A histidine on one of the target's helices marks this site, beside a strip of hydrophobic side chains bordered by charged ones. The target is a bacterial Fido domain-containing protein, and the binder is a helical, 64-residue minibinder. Nothing here comes from an assay: all structures and binding effects are a model's predictions.

Target sequence: MTDEFIRRVHQDMFGGIWDWAGKYRTGSTNIGIDWHQIPEQIAQIVGDFEFWNSPQSKMDAVEIAARLQNRLTRVHPFKNGNGRHARLITDIFFHSQGHKLPQWPQLQMLPRGDIIRNQYVLAMRKADMEDYRDLIKFIEQWL

Starting binder: MTEKEEIAYNLKVFKRIFRLLKENGLKKEGVEFIKALMERDLKGLGVDVEKAVEEIIEEVKKEE

Here is the predicted structure of the unmutated complex.
Amino acid sequence: MTDEFIRRVHQDMFGGIWDWAGKYRTGSTNIGIDWHQIPEQIAQIVGDFEFWNSPQSKMDAVEIAARLQNRLTRVHPFKNGNGRHARLITDIFFHSQGHKLPQWPQLQMLPRGDIIRNQYVLAMRKADMEDYRDLIKFIEQWL
Amino acid sequence: MTEKEEIAYNLKVFKRIFRLLKENGLKKEGVEFIKALMERDLKGLGVDVEKAVEEIIEEVKKEE
Repeated sequence: MTDEFIRRVHQDMFGGIWDWAGKYRTGSTNIGIDWHQIPEQIAQIVGDFEFWNSPQSKMDAVEIAARLQNRLTRVHPFKNGNGRHARLITDIFFHSQGHKLPQWPQLQMLPRGDIIRNQYVLAMRKADMEDYRDLIKFIEQWL
Repeated sequence: MTEKEEIAYNLKVFKRIFRLLKENGLKKEGVEFIKALMERDLKGLGVDVEKAVEEIIEEVKKEE
């Protein structure tokens, strides 16, 4: 896991659609951090992931995946496609650990007020406050 | 986007991801990963997963 890998995955996902695919945004969006902080915050995610995935942490794979997905979504490093990108990064991580891939719901296709969409949004809000329990349960539901 | 166009687009993405994993020394893992992605994301669309995986491997090999 590196800064370059994170950017390259977005480019590989969306390079056929967006000419800015694989490039961190340089402007404000409706959500996400101040774009000036993106390089530093991504570096912190990479460093935190290295620790979480180390033998010293003993953190299980589903918790690591929840933290990684939430932290990437919280930063919101690209103009668009951040949700799908974070989930593909999670898929790559799960596969590297010998896990099955989650059968993700089509969150982008679910209507406002849908129970599954609301579960995800609320789980992400709690994860923003460092309570990952609901996000872990959400991911496990689709394993 | 049509079902045929969706399949083609996803296969291009999977090829790019396989190339990325192979470049990172993860060729065997990459083969298994794109197979798993196809089985999940292209399920029920009439895709021969084994053949599609072999075609991606060959296409990336020719780039060397």

Every change is made to the binder, whose first two helices face the site. Each mutant is built from and compared with the current lead, initially the starting design.

## Mutant 1

With Arg16→Asn and Glu29→Phe, does the binder hold the target more tightly or more loosely?

Prediction: More tightly. Asn16, in helix 1, keeps the arginine's hydrogen bond to the backbone of target Asp12. In helix 2, Phe29 gives up a backbone hydrogen bond to target His95 but rests against target Ile92, His95 and Ser96, plausibly burying more surface. Binder Ile17 also reaches target Val9. Both changes carry forward.

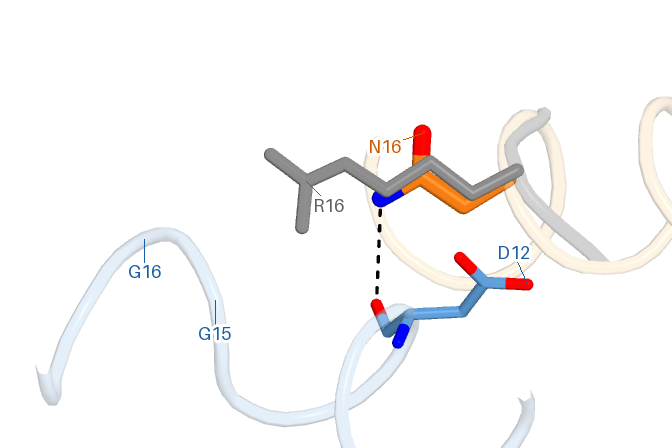
Arg16→Asn beside target Asp12, Gly15 and Gly16, with the old side chain gray, the new one orange and the target's residues blue. Throughout, dashed lines are the polar contacts of just the one model drawn; a bond that most other predictions lack is treated as absent in the text.

## Mutant 2

Do Leu20→Ile and Phe33→Met do anything to binding?

Prediction: Yes, they weaken it greatly. Ile20 keeps target Phe5 and Arg8 and adds Asp12, but flexible Met33 misses target Leu88, which the phenyl ring reached. Binder Ile17 and Leu21 lose target Val9 and Phe5, respectively, suggesting looser hydrophobic packing.

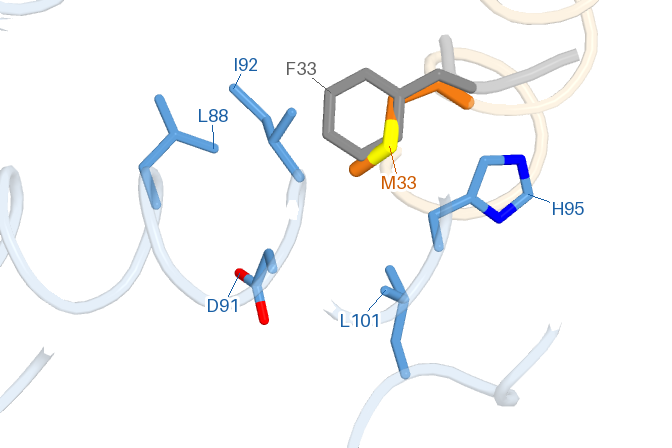
Phe33→Met among target Leu88, Asp91, Ile92, His95 and Leu101.

## Mutant 3

What would you expect from Val13→Tyr with Glu23→Gln?

Prediction: Expect much weaker binding. Tyr13 lies against target Met13, as valine did. Neutral Gln23 cannot keep the glutamate's salt bridge and only grazes target Arg8, while binder Ile17 loses target Val9. Lost charge or added bulk could be responsible.

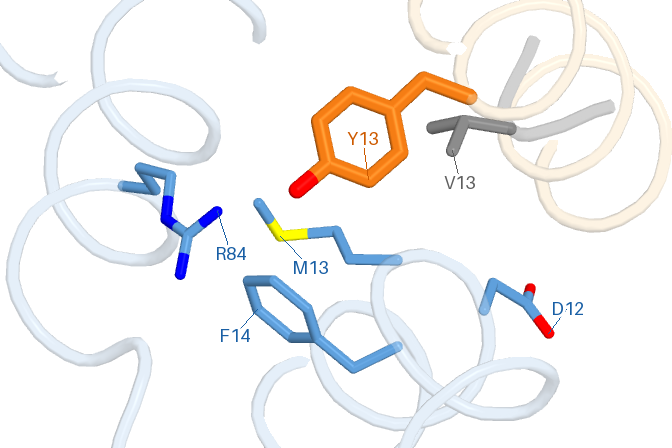
Val13→Tyr near target Asp12, Met13, Phe14 and Arg84.

## Mutant 4

Is binding tighter or looser with Leu20→Ile, Phe29→Leu and Leu37→Ile?

Prediction: Far looser. Ile20 again adds target Asp12, but Leu29 loses target Ile92, and Ile37 loses target Leu88. Binder Phe33 also leaves Leu88, and binder Leu21 leaves target Phe5. All three replacements are hydrophobic, so shape appears to matter too.

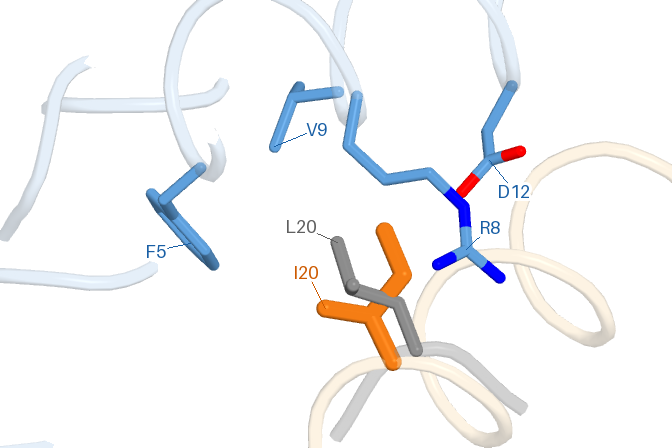
Leu20→Ile beside target Phe5, Arg8, Val9 and Asp12.

## Mutant 5

Do Val13→Ile and Arg40→Glu affect binding at all?

Prediction: Yes, they weaken it sharply, and the binder cannot be placed reliably. Val13 touched target Met13. Arg40 formed a salt bridge with target Asp91, hydrogen-bonded to the backbone of target Pro102 and lay against Gln103. Glutamate would probably repel Asp91, though Ile13 may contribute.

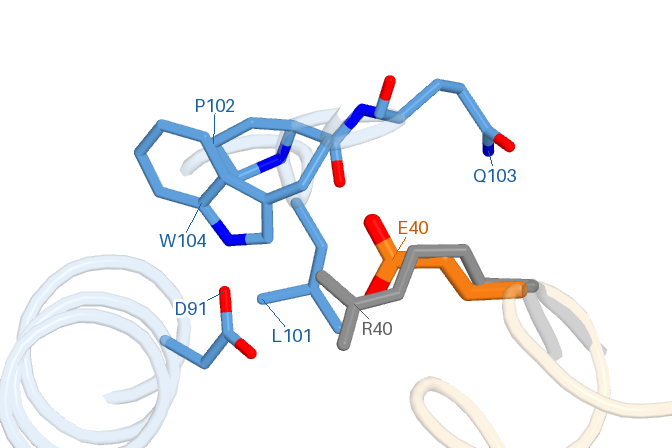
Arg40→Glu, overlaid on the lead's pose, near target Asp91, Leu101, Pro102, Gln103 and Trp104.

## Mutant 6

What should follow from Lys12→Met, Phe14→Ala and Glu32→Ser?

Prediction: Expect stronger binding. Glu32 only brushed target His95, whereas small, polar Ser32 hydrogen-bonds to it, including through backbone. Met12 skims target Asp12 and Met13, where lysine had no stable contact, and binder position 14 stays unengaged. Binder Tyr9 now also leans on target Met13. Serine is a plausible but unisolated cause; all three changes join the current lead.

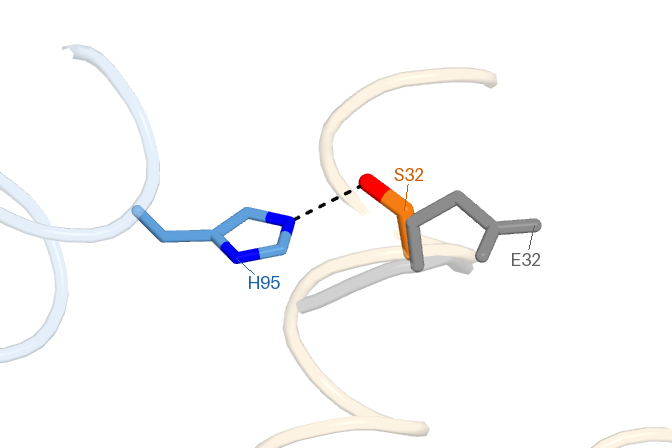
Glu32→Ser beside target His95.

## Mutant 7

Do Leu20→Tyr, Phe33→Arg and Ala36→His tighten or loosen binding?

Prediction: They loosen it greatly, leaving no dependable pose. Leu20 lay against target Phe5 and Arg8, and both Phe33 and Ala36 met target Leu101. Arginine likely puts charge in a largely nonpolar groove, while tyrosine and histidine may crowd their neighbors.

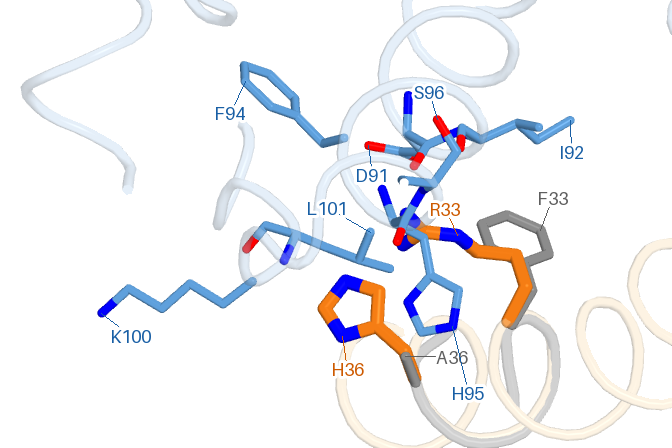
Phe33→Arg and Ala36→His, overlaid on the lead's pose, near target Asp91, Ile92, His95 and Leu101.

## Mutant 8

Do Leu20→Asp, Phe33→Tyr and Leu37→Trp make any difference?

Prediction: Yes, binding is much weaker. Asp20 gains a salt bridge to target Arg8 but loses Phe5 and sits near the like-charged target Asp12. Binder Glu23 loses its own bridge to Arg8. Tyr33 drops target Leu88, and Trp37 drops target Leu101. The new charge pair seems poor compensation for so much disturbed packing.

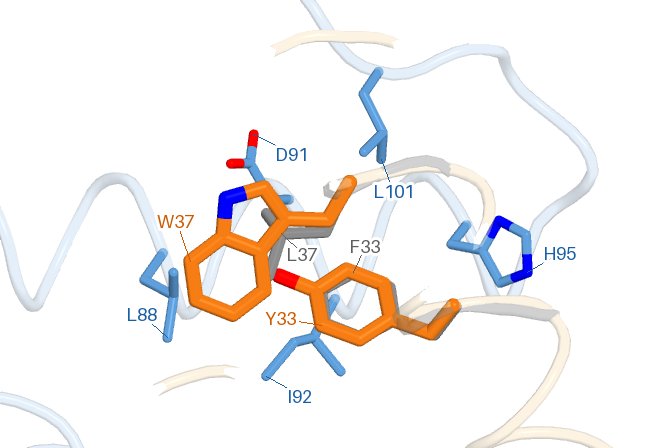
Phe33→Tyr and Leu37→Trp among target Leu88, Asp91, Ile92, His95 and Leu101.

## Mutant 9

What would you expect from Tyr9→Phe with Phe33→Tyr?

Prediction: Expect far weaker binding. Without its hydroxyl, Phe9 loses the hydrogen bond to target Met13's backbone and shifts onto target Ile17. With a hydroxyl added, Tyr33 again misses target Leu88, as now does binder Leu37. A hydroxyl may suit the first position but not the second.

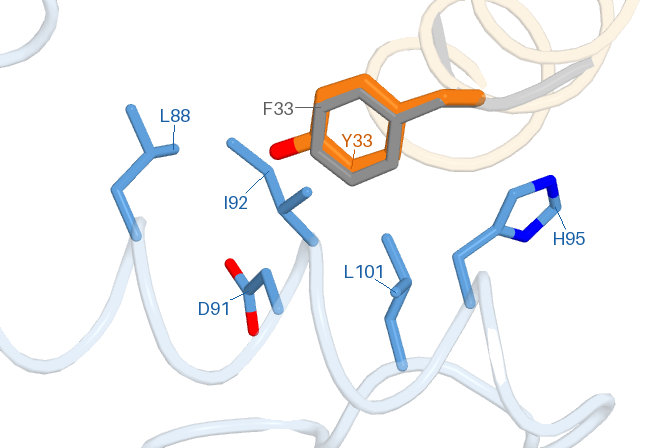
Phe33→Tyr among target Leu88, Asp91, Ile92, His95 and Leu101.

## Mutant 10

Does a mutant with Leu20→Phe and Phe33→Asp bind more tightly or more loosely?

Prediction: Much more loosely, with no trustworthy placement. Phe20 may fit poorly where leucine met target Phe5 and Arg8. Asp33 would replace the ring's broad packing with a negative charge near target Asp91.

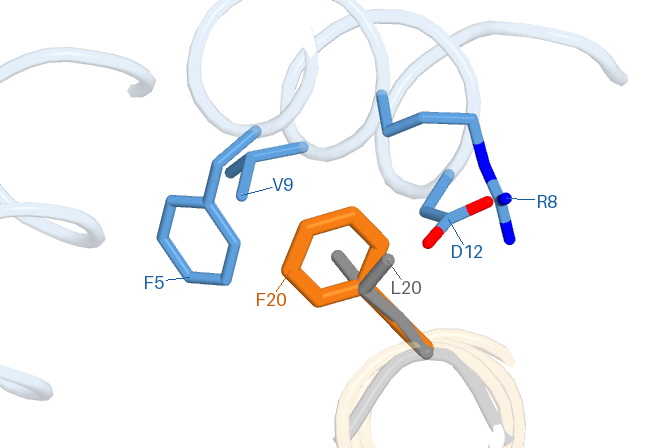
Leu20→Phe, overlaid on the lead's pose, beside target Phe5, Arg8, Val9 and Asp12.

## Mutant 11

Do Phe33→Asp, Ala36→His and Leu37→Asp alter binding?

Prediction: Yes, they weaken it severely, and the docking is uncertain. The original side chains together covered target Leu88 and Leu101. Burying acids and a histidine there would probably mean shedding water with little in return.

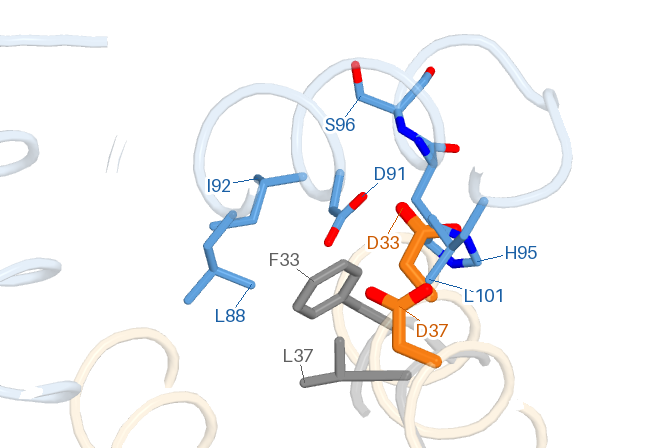
Phe33→Asp and Leu37→Asp, overlaid on the lead's pose, near target Leu88, Asp91, Ile92, His95 and Leu101.

## Mutant 12

What should Met12→Lys, Asn16→Arg and Phe29→Glu do together?

Prediction: Expect roughly unchanged binding. Lys12 loses methionine's faint contacts, and Glu29 merely grazes target His95. Arg16 keeps the hydrogen bond to target Asp12's backbone and adds one to target Gly15, possibly offsetting those losses. Phe29 appears dispensable in this setting, where Ser32 remains. The current lead stays.

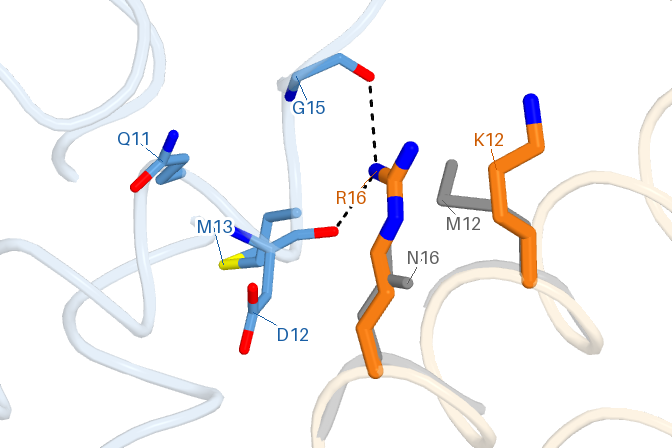
Asn16→Arg and Met12→Lys near target Gln11, Asp12, Met13 and Gly15.

## Mutant 13

Is binding tighter or looser with Asn16→Arg, Leu45→Met and Glu54→Lys?

Prediction: Neither; it is about the same. Arg16 meets target Asp12 just as asparagine does. Binder positions 45, in a loop, and 54, in helix 3, have no lasting target contact before or after. None of these changes is kept.

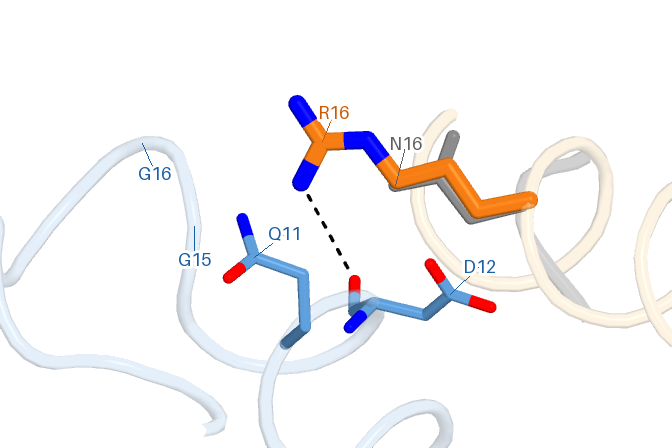
Asn16→Arg near target Gln11, Asp12, Gly15 and Gly16.

## Mutant 14

Do Phe29→Glu and Ser32→Glu do anything to binding?

Prediction: Yes, they weaken it. Both glutamates only skim target His95, so the ring's packing and the serine's hydrogen bonds disappear, and binder Leu21 loses target Phe5. Glu29 was tolerated in mutant 12, which hints that Ser32 matters, although the accompanying changes differ.

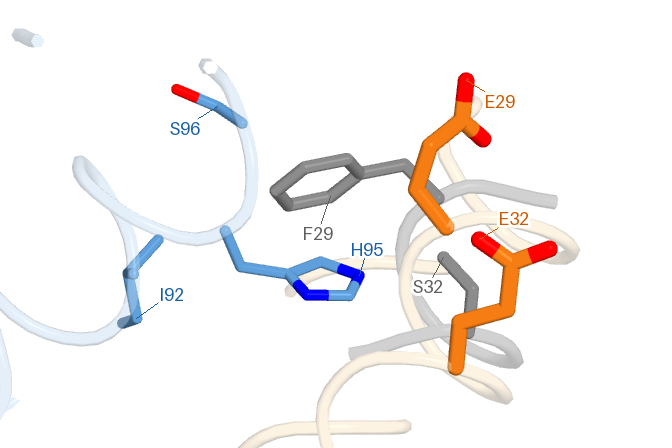
Phe29→Glu and Ser32→Glu beside target Ile92, His95 and Ser96.

## Mutant 15

What would you expect from Asn16→Tyr with Leu20→Ala?

Prediction: Expect much weaker binding. Tyr16 still touches target Asp12 but lacks the backbone hydrogen bond that asparagine and arginine both make. Ala20 keeps target Arg8 but seems too short for Phe5, and binder Phe33 loses target Leu88.

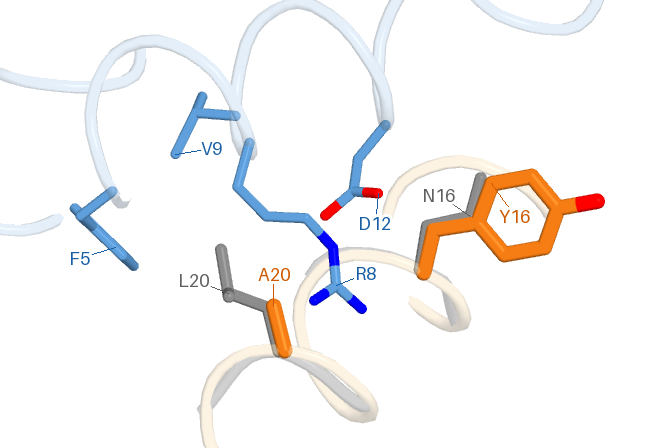
Leu20→Ala and Asn16→Tyr beside target Phe5, Arg8, Val9 and Asp12.

## Mutant 16

Do Val13→Arg and Leu20→Trp give tighter or looser binding?

Prediction: Looser. Arg13 still meets target Met13, and Trp20 keeps target Phe5 and Arg8. However, binder Tyr9 no longer rests against target Met13, and binder Ile17 loses target Val9 and Leu88. The bulkier side chains may prop helix 1 away.

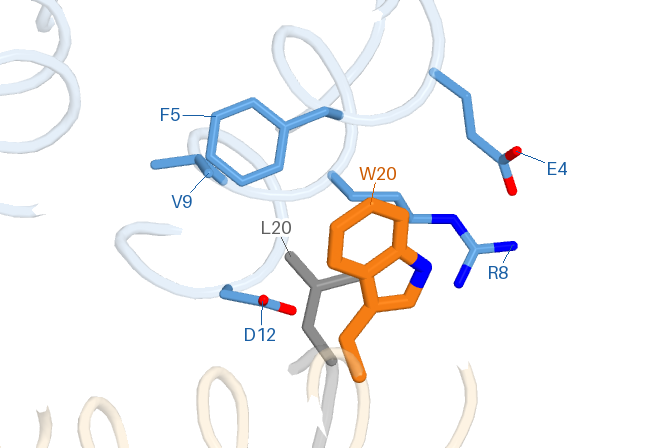
Leu20→Trp near target Glu4, Phe5, Arg8, Val9 and Asp12.

## What the target wants

The best design overall is mutant 6, carrying Lys12→Met, Phe14→Ala, Arg16→Asn, Glu29→Phe and Glu32→Ser. It is predicted to bind more tightly than the starting design, with a confidently modelled interface.

Final binder: MTEKEEIAYNLMVAKNIFRLLKENGLKKFGVSFIKALMERDLKGLGVDVEKAVEEIIEEVKKEE

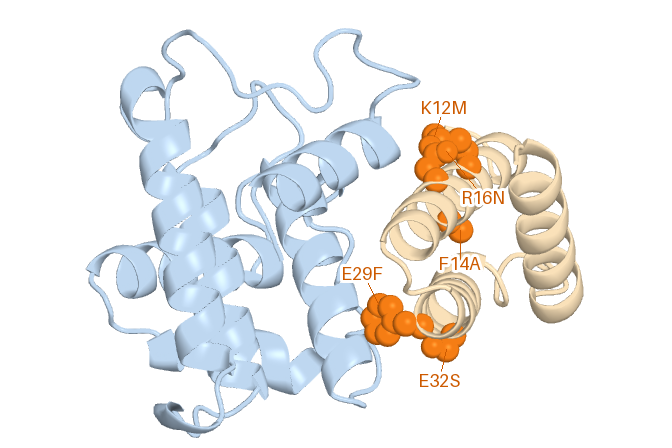
The final complex, with the target pale blue, the binder pale orange and side chains that differ from the start as orange spheres.

Because changes always came in groups, advice on single positions is inference. The predictions favor a closely fitted hydrophobic core. On binder helix 1, Val13 meets target Met13, Ile17 reaches target Val9 and Leu88, and Leu20 and Leu21 cover target Phe5. On helix 2, Phe33, small Ala36 and Leu37 cover the surface around target Leu88 and Leu101. Every mutant replacing binder Val13, Leu20, Phe33, Ala36 or Leu37 fares worse, even with similar side chains.

Around this core, the predictions favor matched polar partners: binder Tyr9 for target Met13's backbone, asparagine or arginine at binder position 16 for target Asp12's backbone, binder Glu23 for target Arg8, and binder Arg40 for target Asp91. Beside target His95, they favor binder Ser32 and, less clearly, Phe29. They disfavor charge or altered bulk in the core, an acid facing target Asp91, and glutamates at both binder positions 29 and 32.